# Substitutions in a minibinder against molybdopterin synthase catalytic subunit

The target is the molybdopterin synthase catalytic subunit.

Target sequence: MADIDVKLLPETLDPVHEHAAFLACFGHLGAVTAFTGVVRAAAKDAIVDYLYLDWYPGMTEASMTAIAEMAAERFDVAALVIRHRCAEVKSGQPVVFVAAASAHRRAAFEAVDYMMDRLKSEAALWKREVGPEIDRWIEPTGKDAEDLQRWSKP

Starting binder sequence: QKNRYKRYIEKYASYLEALKEWAKKKKRPGIDKERLEELIEEAEDILDISEKGGYTEDSFFALARLLKAILRIIFLFDQDETREFFLKILRR

The predicted pose of the binder on its target:
Amino acid sequence: MADIDVKLLPETLDPVHEHAAFLACFGHLGAVTAFTGVVRAAAKDAIVDYLYLDWYPGMTEASMTAIAEMAAERFDVAALVIRHRCAEVKSGQPVVFVAAASAHRRAAFEAVDYMMDRLKSEAALWKREVGPEIDRWIEPTGKDAEDLQRWSKP
Amino acid sequence: QKNRYKRYIEKYASYLEALKEWAKKKKRPGIDKERLEELIEEAEDILDISEKGGYTEDSFFALARLLKAILRIIFLFDQDETREFFLKILRR
């Protein structure tokens, strides 16, 4: 029975606070792993001012919760957190925080890696890059599809 | 817990029903109705398989990908009416 806490945030994500809170609650388990994703100011050949992440209330949260629950089924973890932004996220600001706690570091690492791979492709979120010379909806890449294949044969 | 997969597949089934109701009520030019109907039929096939043979991770993500594709066809990010309709279904 893993402790799972998933939130979709239309406003500011504070990964430093989230990490500290997670350690305070679950650090006694032995292994804590976290990942923070940040919006980059450049996408290859263009300046990015912000991402806009569109969502469907209820469905987006359910998709993220399902990803965390499936990670808990696959890996020996005791606690998982997902915090994902929606709406506008400016360049340089955090967009996602994912953490796992376990007695076993490999399980914690793999759970975070798995959840991030699934969130990038499977979560019900649609991403738009906006900058001085760009305004485009972006799709998961061929690399993202390859990353998912690592989990196809448990 | 097997009930987790069942709960999420059933929740997505209710989303599919809301989208089907929307599709019946809206006759908008430019919507790829043939593709929309194909995706709905595939999603219903996944639901039938799940009901008969089990609620699995693969079935959930297959359904999730189909619903995401359906939403992309009918959800225009400027169409507040679609979003409000969907929200009303979710509140029930």
């Amino acid at each position: 029975m893993a402790d799972i806490d998933v939130k979709l945030l239309p406003e500011t994500l504070d990964p430093v606070h989230e990490h500290a809170a997670f350690l305070a609650c679950f650090g006694h388990l032995g292994a804590v792993t976290a990942f923070t994703g940040v919006v980059r100011a450049a996408a290859k050949d263009a300046i990015v001012d912000y991402l806009y992440l569109d969502w469907y209330p209820g469905m987006t949260e359910a998709s993220m919760t399902a990803i965390a629950e499936m990670a808990a089924e696959r890996f020996d973890v005791a606690a998982l957190v997902i915090r994902h932004r929606c709406a506008e996220v400016k360049s340089g600001q955090p967009v996602v925080f994912v953490a796992a706690a376990s007695a076993h570091r490999r399980a914690a690492f793999e759970a975070v890696d798995y959840m991030m791979d699934r969130l990038k492709s499977e979560a019900a979120l649609w991403k738009r890059e906006v900058g001085p010379e760009i305004d485009r909806w972006i799709e998961p890449t061929g690399k993202d599809a390859e990353d998912l294949q690592r989990w196809s044969k448990p | 817990q097997k009930n987790r997969y069942k709960r999420y597949i059933e929740k997505y089934a209710s989303y599919l029903e809301a989208l089907k109701e929307w599709a019946k009520k809206k006759k908008r030019p430019g919507i790829d109705k043939e593709r929309l109907e194909e995706l709905i039929e595939e999603a219903e096939d996944i639901l039938d398989i799940s009901e008969k043979g089990g609620y699995t991770e693969d079935s959930f993500f297959a359904l999730a990908r189909l619903l995401k594709a359906i939403l992309r066809i009918i959800f225009l990010f400027d169409q507040d009416e679609t979003r409000e309709f969907f929200l009303k279904i979710l509140r029930r």

All structures and outcomes below are computed predictions, and none has been tested experimentally.

## R4K/E57L

R4K/E57L weakens the modelled interaction relative to the reference, the best design so far, which is initially the starting binder. There, binder Arg4 packs against target Glu69 and pairs with Glu73, while binder Glu57 forms a salt bridge to target Arg74 and a hydrogen bond to Tyr114. The mutant cannot be placed reliably on the target. Lysine keeps its predecessor's charge but leucine does not, making the loss of Glu57 a plausible cause.

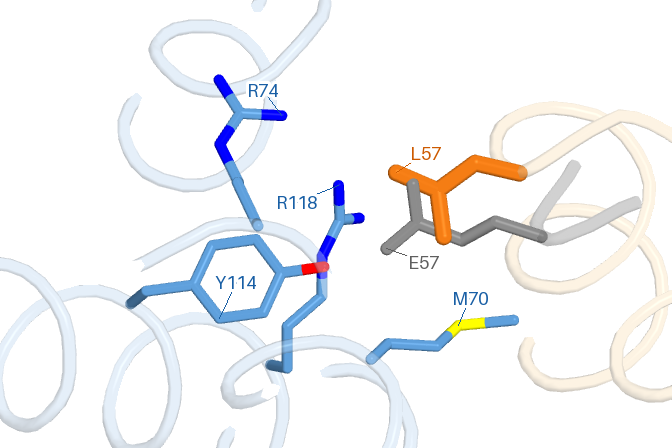
E57L beside target Met70, Arg74, Tyr114 and Arg118, with the old side chain gray, the new one orange and target residues blue. These views use one predicted model apiece and draw its polar contacts as dashes; the text counts only contacts that most of the models share.

## Y8A/L67Y

Computed binding goes down sharply with Y8A/L67Y. Binder Tyr8, in helix 1, lies against target Ala66 and Glu69 and hydrogen-bonds to the latter, while binder Leu67, in helix 3, rests on target Met59. No dependable binding mode emerges. Alanine removes both ring and hydroxyl, and the larger tyrosine may crowd Met59.

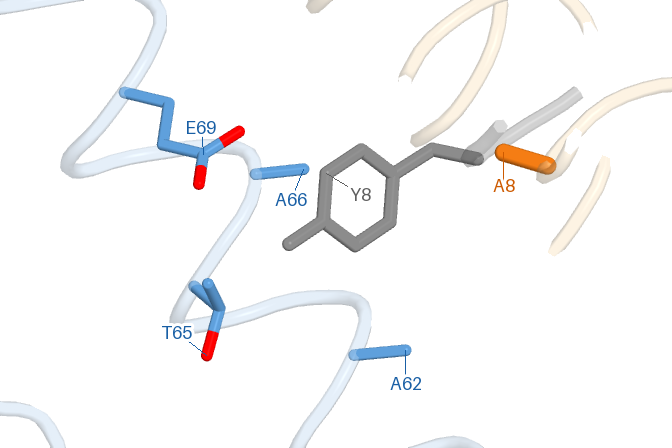
Y8A, overlaid on the reference pose, with target Ala62, Thr65, Ala66 and Glu69.

## E57L/F61Y

E57L/F61Y is predicted to be strongly deleterious, and the mutant's position on the target is uncertain. Binder Phe61 normally fits against target Ile67, Met70, Arg118 and Glu122. An added hydroxyl may be hard to accommodate there, compounding the loss of the polar contacts of binder Glu57.

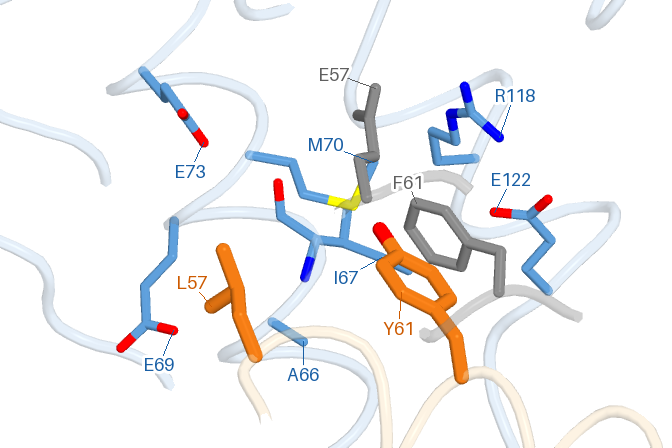
F61Y and E57L near target Ile67, Met70, Arg118 and Glu122.

## Q1S/L71V

The modelled interaction gets much weaker with Q1S/L71V. In the reference, binder Gln1 makes a backbone hydrogen bond with target Glu73, and binder Leu71 sits against the hydrophobic target residues Tyr56, Met59 and Trp126. Both side chains become shorter, but without a trustworthy model of the complex, neither can be held responsible.

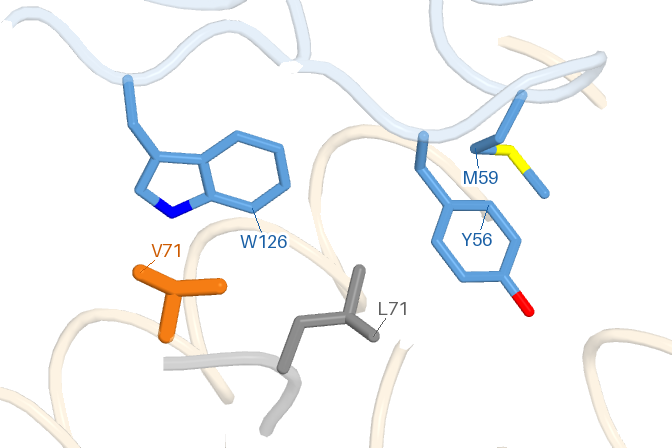
L71V with target Tyr56, Met59 and Trp126.

## E57F/F60M

E57F/F60M is computed to be highly unfavorable and yields no well-defined complex. Like leucine, phenylalanine at binder position 57 offers nothing polar to target Arg74 or Tyr114. Binder Phe60 covers target Ala66 and Met70, and flexible methionine may replace its rigid ring poorly.

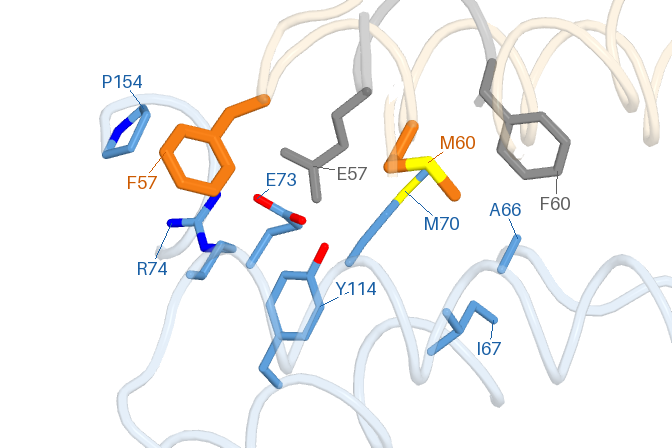
E57F and F60M, overlaid on the reference pose, with target Ala66, Met70, Arg74 and Tyr114.

## Q1N/K68A

Q1N/K68A is predicted to be damaging, so the starting binder remains the reference. Binder Lys68 hydrogen-bonds to the backbone of target loop residues Ser121 and Ala123 and lies along Trp126. Alanine can do neither, which may explain why the mutant docks unreliably, although the change at the binder's N-terminus could also contribute.

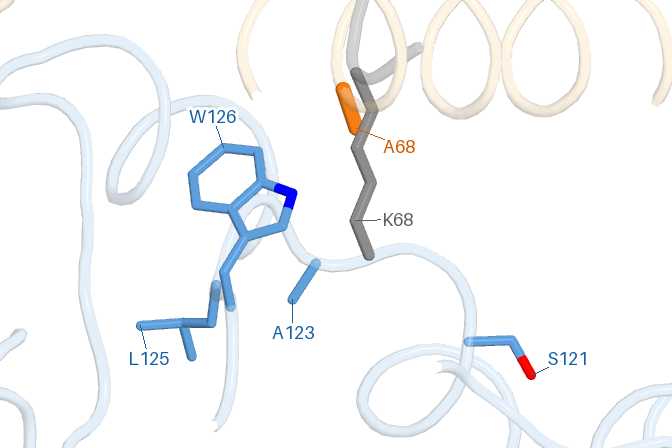
K68A with target Ser121, Ala123, Leu125 and Trp126.

## Y5R/Y15H

Computed binding goes up with Y5R/Y15H, and this mutant becomes the reference. Binder Arg5 packs on target Met70 as tyrosine did, and adds a salt bridge to Glu73. Arginine suits this spot because its aliphatic stem can cover methionine while its charged tip reaches the acid. Binder His15 gives up the tyrosine's contact with target Met59, so the salt bridge is the likelier source of the gain.

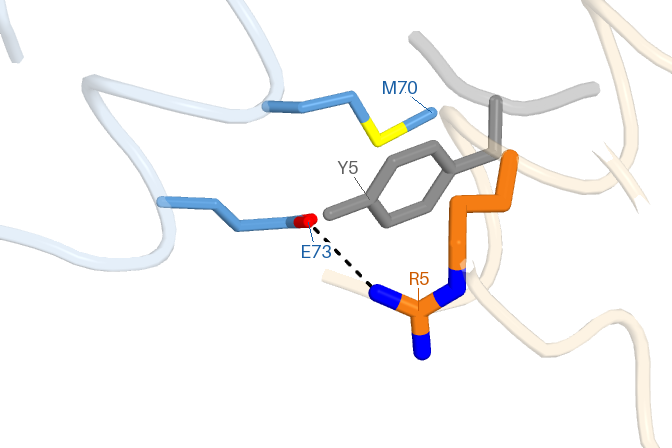
Y5R with target Met70 and Glu73.

## K11P/F86W

K11P/F86W is computed to be unfavorable. Binder Lys11 only grazes target Ala62, but proline, which makes no lasting contact, may distort helix 1. In helix 4, binder Trp86 merely brushes target Tyr56, where phenylalanine packed. Binder Arg83 also loses Tyr56 and its hydrogen bond to the target Trp55 backbone, and binder Leu90 leaves target Met59, which binder His15 now meets. The bulkier ring may be displacing helix 4.

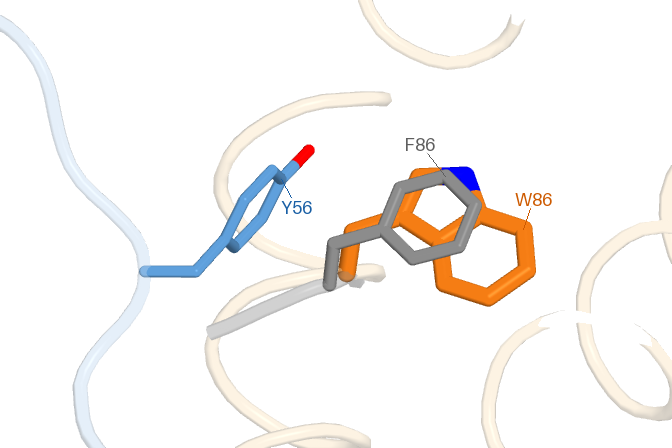
F86W beside target Tyr56, with the reference binder overlaid on the mutant pose.

## Y12L/F75V

With Y12L/F75V, computed binding drops steeply and the binder has no clear placement. Binder Tyr12 makes only marginal contact with target Ser63 in the reference, whereas binder Phe75 packs against target Tyr56 and Trp126. Valine may be too short to reach these rings, though Tyr12 could matter to the binder's own fold.

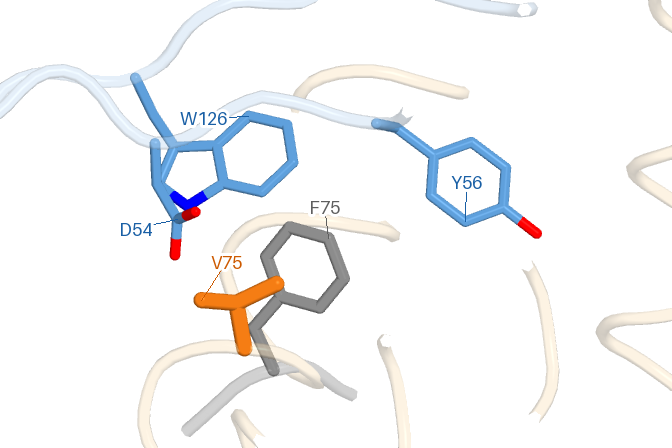
F75V with target Asp54, Tyr56 and Trp126.

## F61M/R65Q

F61M/R65Q is predicted to be very damaging, again leaving the complex unresolved. Methionine replaces the binder ring that lies against target Ile67, Met70, Arg118 and Glu122. Glutamine removes the like-charge approach of binder Arg65 to target Arg118, but also its salt bridge to Glu122. Any relief from repulsion appears to be outweighed.

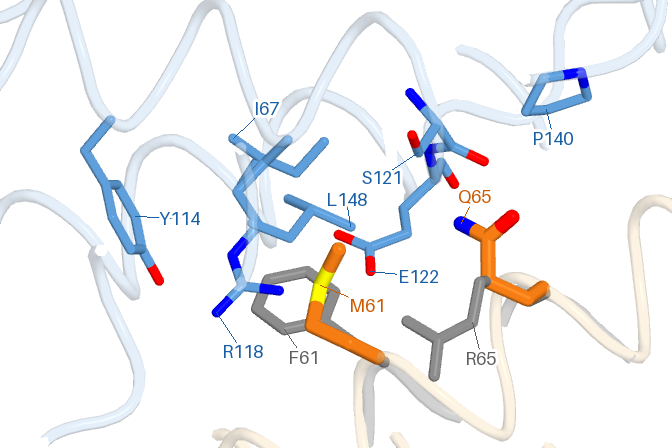
F61M and R65Q, overlaid on the reference pose, with target Ile67, Arg118, Ser121 and Glu122.

## R72E/L90K

The modelled interaction becomes far weaker with R72E/L90K. Binder Arg72 lies across target Trp126, Trp137 and Glu139 and pairs with the last. Glutamate keeps only Trp126 and puts a negative charge beside Glu139. Binder Lys90 meets target Pro57 instead of the leucine's partners, Tyr56 and Met59. Binder Phe75 also loses Tyr56, while binder His15 gains Met59. Charge repulsion and poorer hydrophobic coverage probably both contribute.

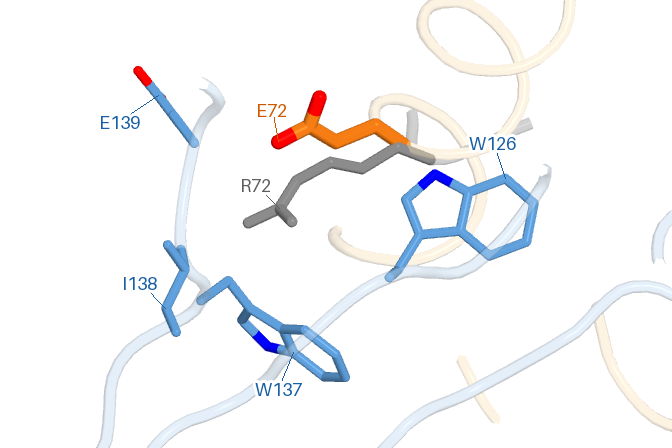
R72E with target Trp126, Trp137, Ile138 and Glu139.

## R4L/L71V

R4L/L71V is predicted to be beneficial and is carried forward in the new reference. Binder Arg4 had only glancing contacts with target Met1, Glu69 and Glu73, whereas leucine packs on Glu69, Met70 and Glu73, presumably using their nonpolar carbons. Binder Val71 keeps target Tyr56 and Met59 but not Trp126. Nearby, binder Lys68 gains packing on target Ala123 and loses a backbone hydrogen bond with Trp126, and binder Arg72 leaves Trp137. Leu4 probably supplies the gain. Valine is acceptable here, so the Q1S/L71V result may reflect Ser1 or the different background.

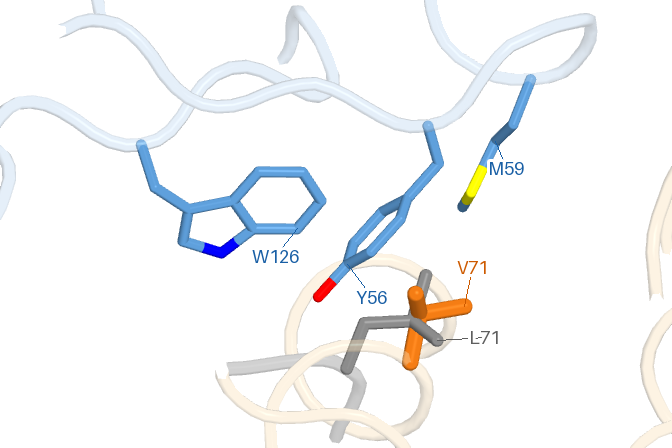
L71V with target Tyr56, Met59 and Trp126.

## F86Y/L87E

The modelled interaction gets stronger with F86Y/L87E, which becomes the reference. Binder Tyr86 rests on target Gly58, whereas phenylalanine lay against Tyr56 and Met59. Binder position 87 has no persistent target contact as either leucine or glutamate. These contacts do not explain the gain, although more polar residues may suit the edge of the interface.

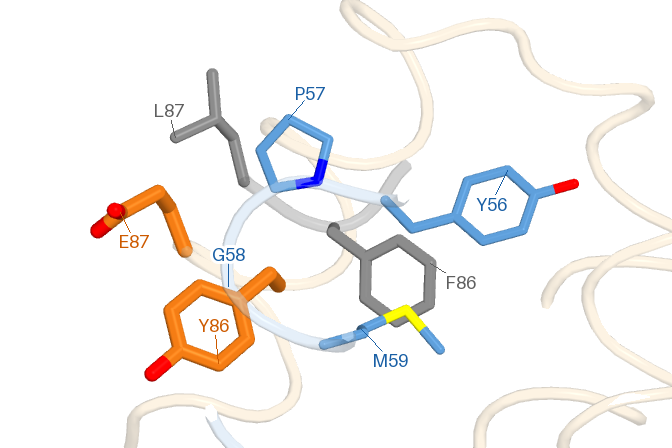
F86Y and L87E near target Tyr56, Pro57, Gly58 and Met59.

## Y8V/R72K

Y8V/R72K is computed to be strongly unfavorable. Binder Val8 retains target Ala66 but loses the tyrosine's packing on Glu69 and Met70 and its hydrogen bond to Glu69. Binder Leu4 also slips off Met70. Binder Lys72 trades packing on target Trp126 for a salt bridge to Glu139, binder Leu19 reaches target Tyr56, and binder Lys68 regains its backbone hydrogen bond with Trp126. These additions apparently cannot offset the loosening of helix 1.

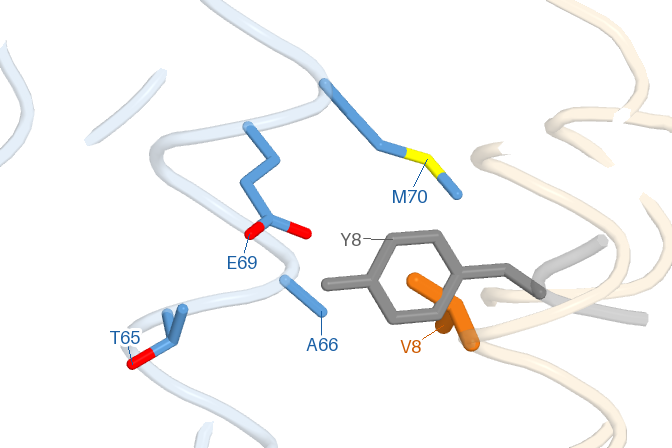
Y8V with target Thr65, Ala66, Glu69 and Met70.

## Y8I/I74L

Computed binding falls markedly with Y8I/I74L. Binder Ile8 only skims target Ala66, Glu69 and Met70 and cannot make the hydrogen bond. Binder Leu4 again loses Met70, and binder Arg72 loses target Trp126. Binder position 74 has no stable target contact before or after, so the missing tyrosine is the likelier cause, consistent with the alanine and valine mutants.

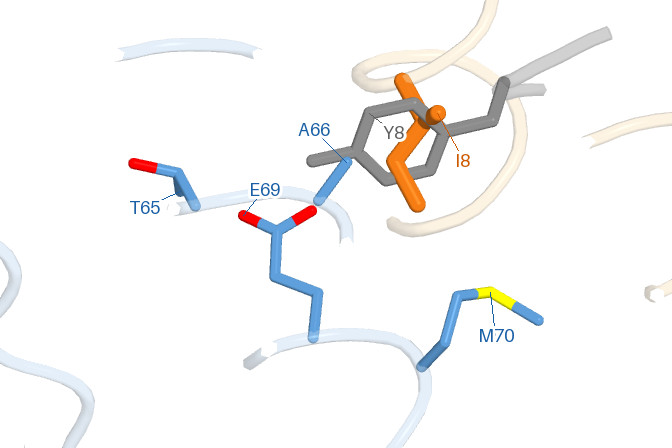
Y8I with target Thr65, Ala66, Glu69 and Met70.

## F61I/Q79R

F61I/Q79R is predicted to be severely deleterious, and the reference is kept. Binder Arg79 preserves the glutamine's packing on target Trp55 and Pro57 and adds a salt bridge to Asp54. Binder Ile61, however, keeps target Arg118 and Glu122 but no longer reaches Ile67 and Met70. Binder Arg5 loses its salt bridge to target Glu73, and binder Arg65 moves away from target Arg118, exchanging its Glu122 salt bridge for a hydrogen bond to Ser121. Lost hydrophobic packing at position 61 probably dominates.

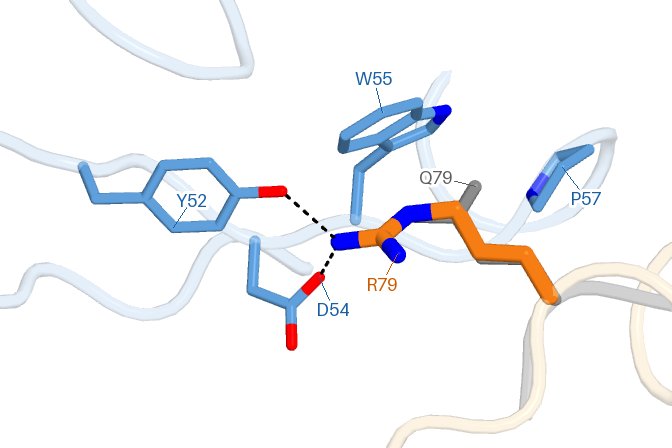
Q79R with target Tyr52, Asp54, Trp55 and Pro57.

## Resulting design

The best design is R4L/Y5R/Y15H/L71V/F86Y/L87E. Its predicted binding is much stronger than that of the starting binder, and its interface is modelled with confidence.

Final binder sequence: QKNLRKRYIEKYASHLEALKEWAKKKKRPGIDKERLEELIEEAEDILDISEKGGYTEDSFFALARLLKAIVRIIFLFDQDETREFYEKILRR

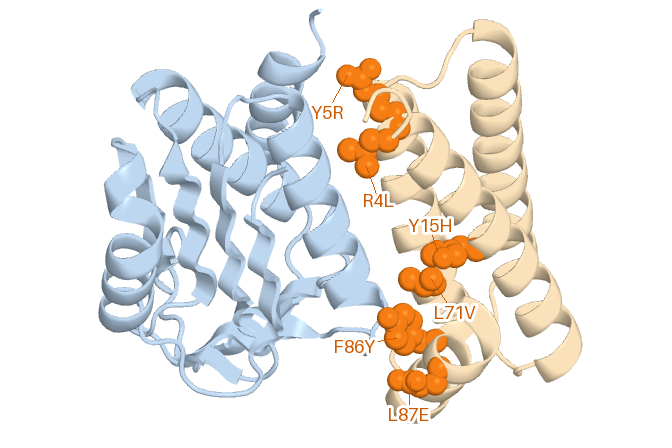
The final complex, with the target pale blue, the binder pale orange and side chains that differ from the start as orange spheres.

## What the predictions favor

Because substitutions were made in pairs, preferences at single positions are inferences. Along the target helix bearing Ala66, Glu69, Met70 and Glu73, the predictions favor leucine at binder position 4, arginine at 5, and tyrosine at 8 for both packing and hydrogen bonding. Binder Phe60 and Phe61 cover Met70 and its neighbors.

Around these rings, the models favor an acid at binder position 57 for target Arg74, Tyr114 and Arg118, arginine at 65 for target Glu122, and lysine at 68 for the target backbone at Ser121, Ala123 and Leu125. The target patch of Tyr56, Met59 and Trp126 suits nonpolar binder residues such as Val71, Phe75 and Leu90, with binder Arg72 lying on Trp126 and binder Tyr86 on the adjacent Gly58.

The predictions argue against aliphatic residues at binder position 8, hydrophobic residues at 57, replacing Phe61, and shortening Lys68 or Phe75. Proline in helix 1, tryptophan at 86, lysine at 90 and an acid facing target Glu139 also look unfavorable. A new salt bridge appears most useful when the surrounding hydrophobic packing is preserved.